Edits to a nanobody modelled against a Streptomyces DUF192 protein

The target was a DUF192 domain-containing protein from Streptomyces.

Target sequence: MRTWRDGDGTLTVDTDSGAGPEGQAVPLRIAASYRARTKGLLGRDGIEGAMMLTPCGSVHTFRMRFPIDVAYLDRKFTVLAVTTMKPGRLGLPRLRARHVVEAEAGAMERWGVRPGVRLELKAASATAPETS

Starting nanobody, numbered sequentially along the chain like the target: EVQLVESGGGLVQPGGSLRLSCAASGYTFSLDVMGWYRQAPGKGREFVAAILLDGEASYADSVKGRFTISRDNSKNTVYLQMNSLRAEDTAVYYCAAEDLRRAGNGYWGQGTQVTVSS

Co-folded model of the target and the binder:
Amino acid sequence: MRTWRDGDGTLTVDTDSGAGPEGQAVPLRIAASYRARTKGLLGRDGIEGAMMLTPCGSVHTFRMRFPIDVAYLDRKFTVLAVTTMKPGRLGLPRLRARHVVEAEAGAMERWGVRPGVRLELKAASATAPETS
Amino acid sequence: EVQLVESGGGLVQPGGSLRLSCAASGYTFSLDVMGWYRQAPGKGREFVAAILLDGEASYADSVKGRFTISRDNSKNTVYLQMNSLRAEDTAVYYCAAEDLRRAGNGYWGQGTQVTVSS
């Protein structure tokens, strides 16, 4: 069982679209604690890269300052749905979702994130017990 | 386990009014956001309105000025007052709610039919 912790990481899109052999690596912020998941992107005027909320099956955008793209992921990080949400919306709950990835509106299309695509989500060495 | 139960649907003439209710049970904490979606025959589910614990509300453009969402936090109940109903408002109306305290879970009701017909 994998336990996520707040921190940074990378998101890579694993597509078979015939575009180059490697997917684009996107900077990722991981919101795993209750406080981080509740805060999300509040208080920001935008986002570079992506934020993952985990565990998460539903989101809302009240008090957000900008629209976002939302990708819902199952336990294997396969995309179940992608939607663009204006501020002040309650998202459509997805019972199979275990993770949600948020990004600026339009980013999911640019990255090739669509239903059926599998994402690779890697935490940076958050517990980096070695090296100094 | 949280259950959402809608009531108040029915048949109404164009220009008429209905009030929908949705009560949450099986949970002791207030839900962060409650709201309504609807699904007309042959269409996908469409956002209607949502409301935060503090009363801040948001509406789809198609219902602004005609529908009013409210909630009673002591009863974990959300209401949708629908005025000036039109034929295009005909749909099954679903209550939805979100609770971030329990791993960001979302919940649906079973739906209540609203039919606007002369």

All structures and effects on binding described here were computed estimates, and none was measured.

Trial 1 introduced I51W into CDR2 of the starting design, the first template, and the variant underperformed in silico. Binder I51 had only grazed target F62, and with tryptophan the complex could not be modelled reliably. The large, rigid ring may have been difficult to accommodate, although no contacts were available to confirm this.

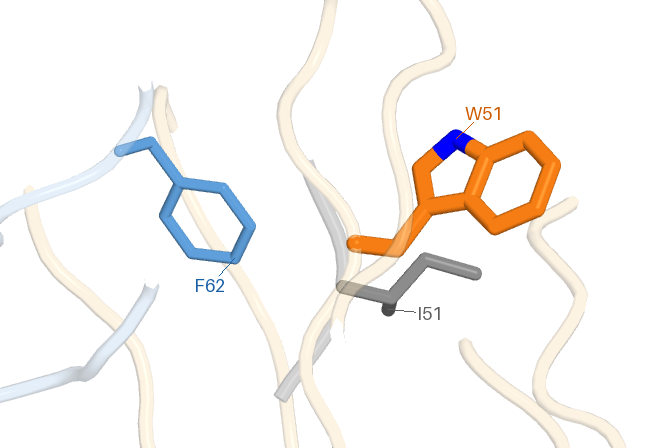
Close-up of I51W near target F62, with the old side chain in gray, the new one in orange and the target in blue. Only one of the repeated predictions is pictured each time, with dashes for its possible hydrogen bonds; only those that persist from model to model count as bonds in the text.

In trial 2, A57L, also in CDR2, ranked lower than the template. Binder A57 lay at the fringe of target F62. Leucine offered more hydrophobic surface, but the variant yielded no dependable binding geometry.

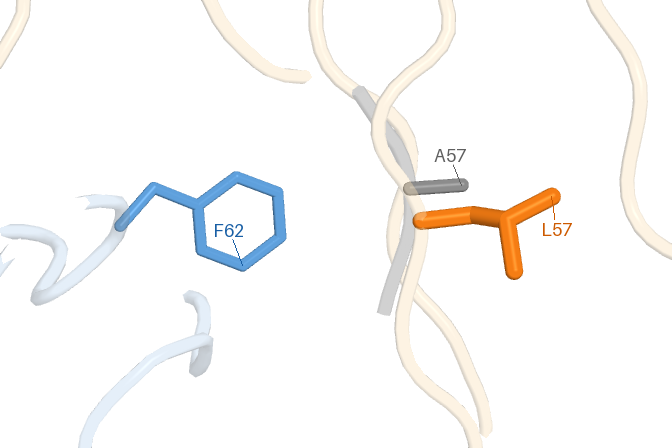
Close-up of A57L with target F62.

A57I, in trial 3, was computed to be unfavorable. The marginal contact of alanine with target F62 again gave way to an uncertain placement of the binder, so moving the branch of the side chain closer to the backbone was no remedy.

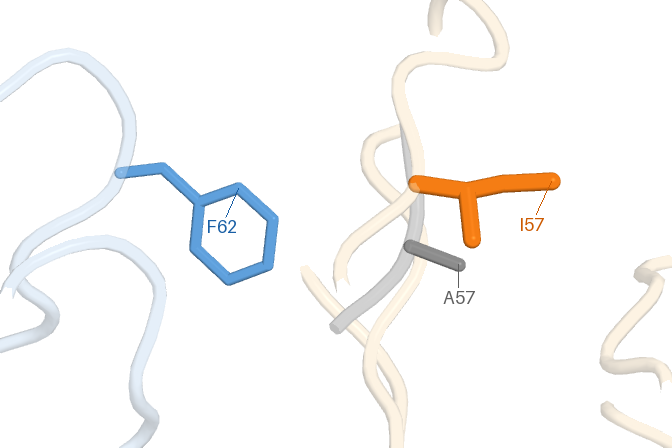
Close-up of A57I with target F62.

Trial 4 tested I51K, which was predicted to be harmless but brought no gain, and it was not kept. Lysine brushed target F62 much as isoleucine had. Elsewhere, binder D32 gained a hydrogen bond to target H60, while binder E56 lost its packing and salt bridge with target R63. Position 51 thus seemed to tolerate a slender, flexible side chain better than a bulky ring.

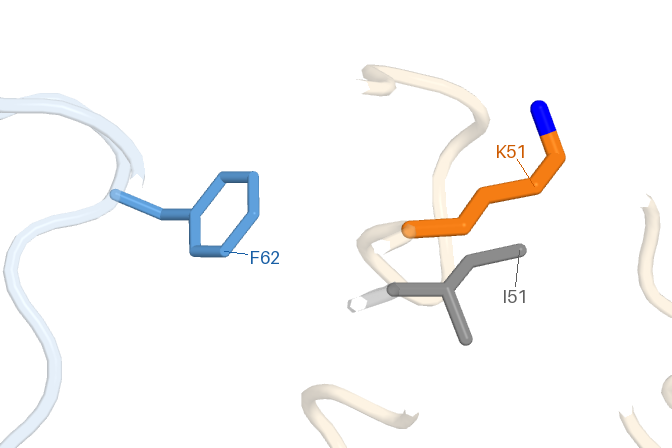
Close-up of I51K with target F62.

The A57R variant of trial 5 ranked below the template. Where alanine had lightly touched target F62, arginine left the complex without a trustworthy model. Because hydrophobic and charged replacements had fared alike, added size was the likeliest problem at position 57.

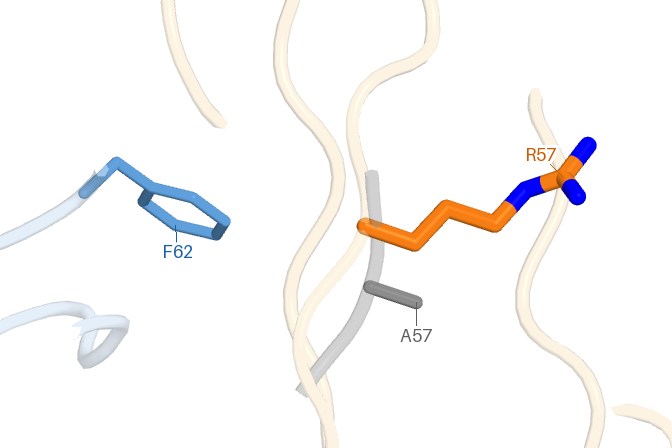
Close-up of A57R with target F62.

In trial 6, the CDR3 edit G104H outperformed the template in silico and was carried forward. Binder G104 had formed main-chain hydrogen bonds with target G57 and S58. Histidine preserved these, packed against target R37 and C56, and added a hydrogen bond to the backbone of R37. Its compact, polar ring appeared to extend the interface from the target loop to a neighboring helix. This evidently outweighed the loss of packing between binder E56 and target R63, and between binder R101 and target Y34.

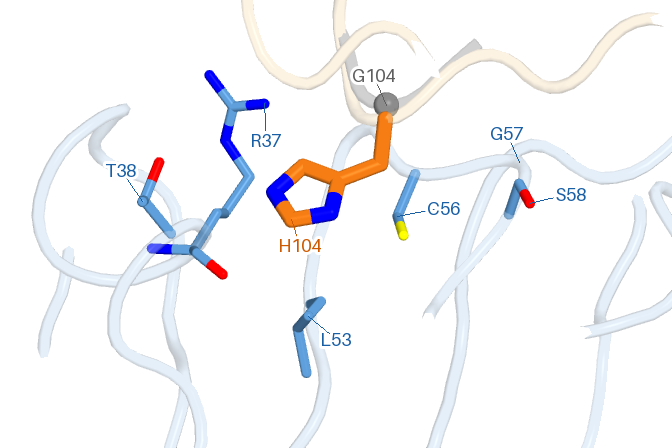
Close-up of G104H with target R37, T38, L53, C56, G57 and S58.

Trial 7 made the adjacent CDR3 edit N105R, which was predicted to be helpful and joined G104H in the template. Asparagine and arginine both made only glancing contact with target S58, so the contacts did not explain the improvement.

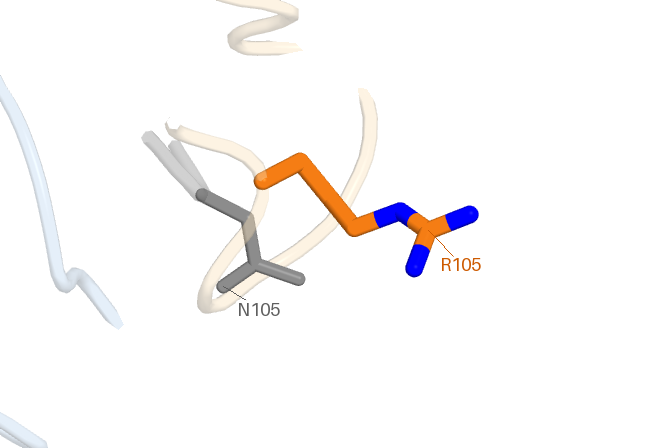
Close-up of N105R, with no target residue near enough to be drawn.

With E98L in CDR3, the design of trial 8 ranked far higher and became the template. Binder E98 had rested against target S58, V59 and L90 and hydrogen-bonded to the backbone of target H60. Leucine gave up that bond but packed against H60 as well as the same neighbors. Burying a carboxylate beside valine and leucine probably cost more than the hydrogen bond repaid, whereas a nonpolar side chain suited the patch. In addition, binder D61 formed a salt bridge with target K86, and binder H104 now hydrogen-bonded to both the backbone and the side chain of target R37.

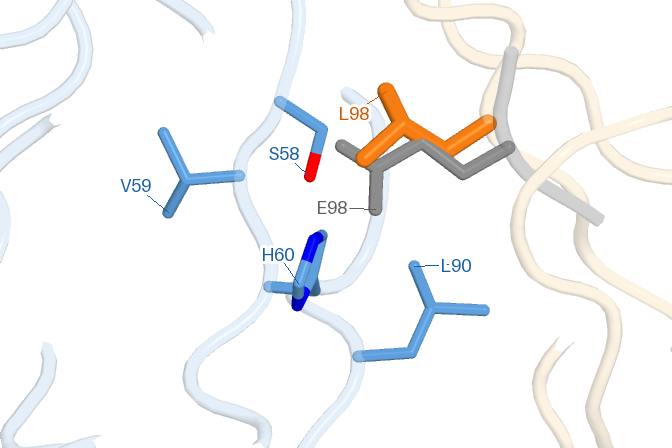
Close-up of E98L with target S58, V59, H60 and L90.

F29Y, a CDR1 edit examined in trial 9, was computed to be neutral and was not adopted. Neither aromatic residue made lasting contact with the target, leaving the added hydroxyl without a partner there. Binder W108 gained packing against target P93, to no evident advantage.

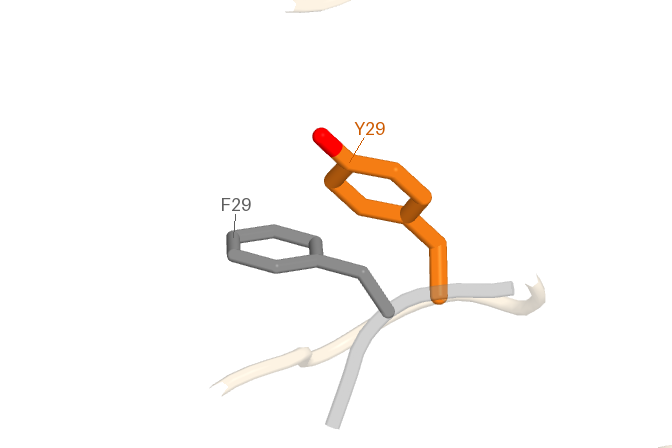
Close-up of F29Y, with no target residue close enough to appear.

In trial 10, S58G in the binder's CDR2 ranked about level with the template, which was retained. The serine had packed against target F62 and G88 and hydrogen-bonded to the G88 backbone and to target R89. Glycine merely skimmed F62 and G88, while binder F47 gained contact with target L90. Either the serine's interactions were worth little on balance, or the new packing compensated for them.

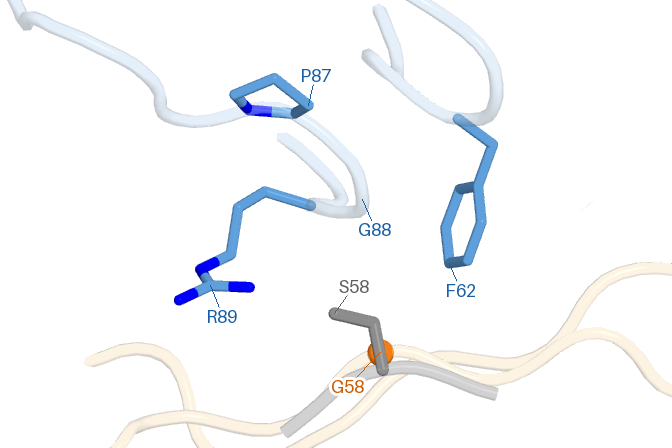
Close-up of binder S58G with target F62, P87, G88 and R89.

Trial 11 removed a CDR2 hydroxyl through Y59F, an edit predicted to make little difference, and the template stood. Tyrosine and phenylalanine were equally peripheral to target R89, suggesting that the hydroxyl was dispensable. Binder W108 again picked up contact with target P93.

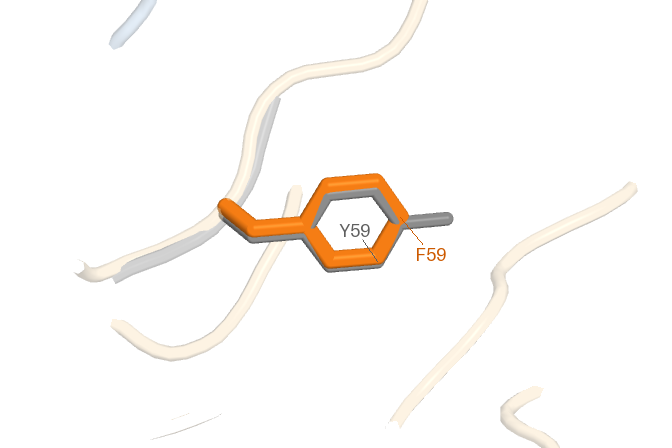
Close-up of Y59F, with no target residue within drawing range.

H104R, in trial 12, underperformed the template in silico. Arginine kept hydrogen bonds to the backbones of target R37 and S58 and packed against target L53 and C56. However, it lacked the histidine's packing and side-chain hydrogen bond with R37, as well as the main-chain bond to target G57. Binder A96 also lost contact with target P93. A long, positively charged side chain was plausibly a poorer neighbor for the target's arginine.

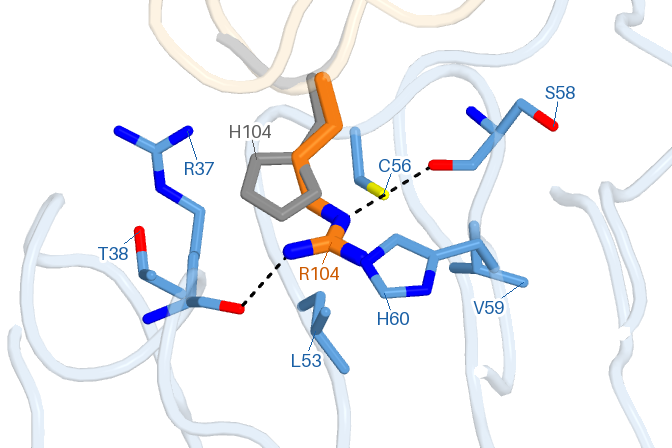
Close-up of H104R with target R37, T38, L53, C56, S58, V59 and H60.

Trial 13 tested R101K in CDR3, which left the ranking essentially unchanged and was not kept. Lysine lay against target Y34 as arginine had, so either long, basic side chain seemed adequate beside this aromatic ring. Binder W108 gained packing and a hydrogen bond to the backbone of target P93, again without overall benefit.

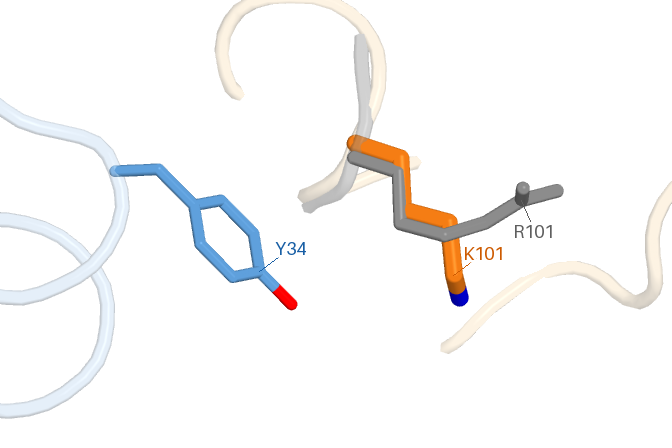
Close-up of R101K with target Y34.

In trial 14, the CDR2 edit A50M was computed to be strongly unfavorable. Binder A50 had sat directly against target F62, and methionine produced no credible arrangement of the complex. The space beside the phenylalanine ring was probably too tight for a long side chain.

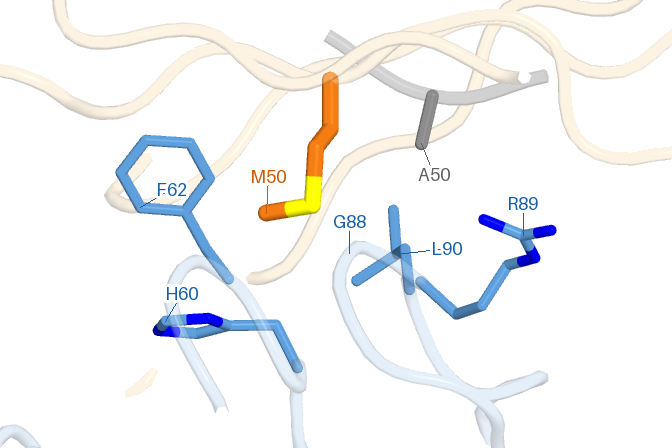
Close-up of A50M with target H60, F62, G88, R89 and L90.

The reversion H104G, in trial 15, ranked lower than the template. Glycine retained the main-chain bonds to target G57 and S58 but lost the histidine's contacts with target R37 and C56, and the salt bridge from binder D61 to target K86 disappeared. New contacts of binder L100 with target Y34 and R37, and of binder E56 with target R63, did not make up the difference. The histidine therefore still appeared to contribute with L98 and R105 in place.

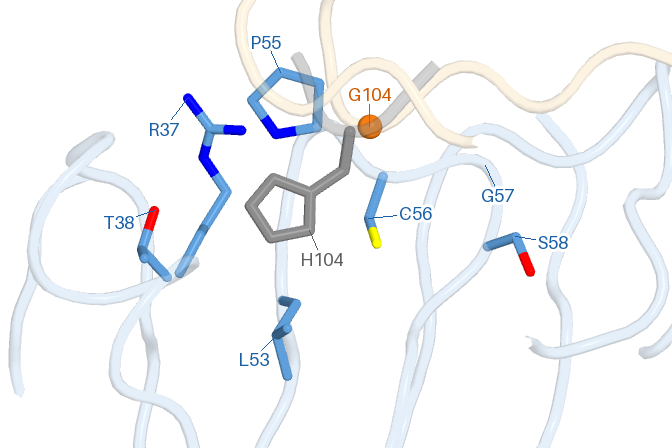
Close-up of H104G with target R37, T38, L53, P55, C56, G57 and S58.

A50V, in trial 16, was predicted to be very harmful. Valine kept the contact with target F62 and also reached target R89 and L90, and binder W108 gained packing and a hydrogen bond with target P93. However, binder Y37 lost its packing against target G91, and binder D61 its salt bridge to target K86. Taken with A50M, this suggested that even modest bulk at position 50 disturbed the seating of the binder, despite the additional contacts.

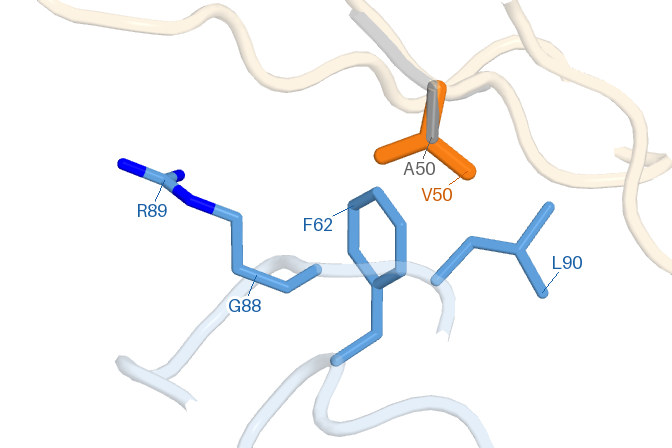
Close-up of A50V with target F62, G88, R89 and L90.

The best design overall was that of trial 8, carrying E98L+G104H+N105R. It ranked far above the starting nanobody, and its interface was predicted with confidence.

Final sequence: EVQLVESGGGLVQPGGSLRLSCAASGYTFSLDVMGWYRQAPGKGREFVAAILLDGEASYADSVKGRFTISRDNSKNTVYLQMNSLRAEDTAVYYCAALDLRRAHRGYWGQGTQVTVSS

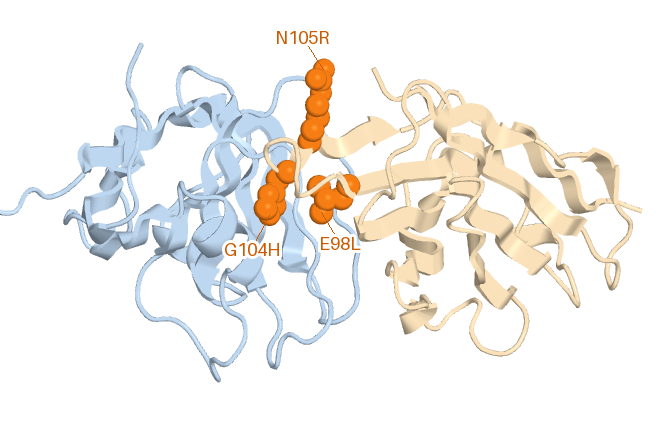
The whole final complex, with the target in pale blue, the binder in pale orange and the side chains that differ from the start as orange spheres.

Overall, the predictions favored nonpolar leucine over glutamate at binder position 98, against target S58, V59, H60 and L90. At position 104 they favored histidine over glycine or arginine, with its ring engaging target R37 and C56 and its main chain bonded to G57 and S58. Arginine was preferred to asparagine at 105, for no clear structural reason. The modelled interface also rested on binder residues that were never varied: V33 and L52 packed against target H60, L90 and F62, framework Y37, R45, F47 and W108 lined the target loop from R89 to L92, and acidic D54, E56 and D61 paired with target R63 and K86. The edits tried at binder positions 29, 58, 59 and 101 mattered little. What the predictions chiefly disfavored was added bulk near target F62, where the preferred binder kept small alanines at 50 and 57 and avoided tryptophan at 51.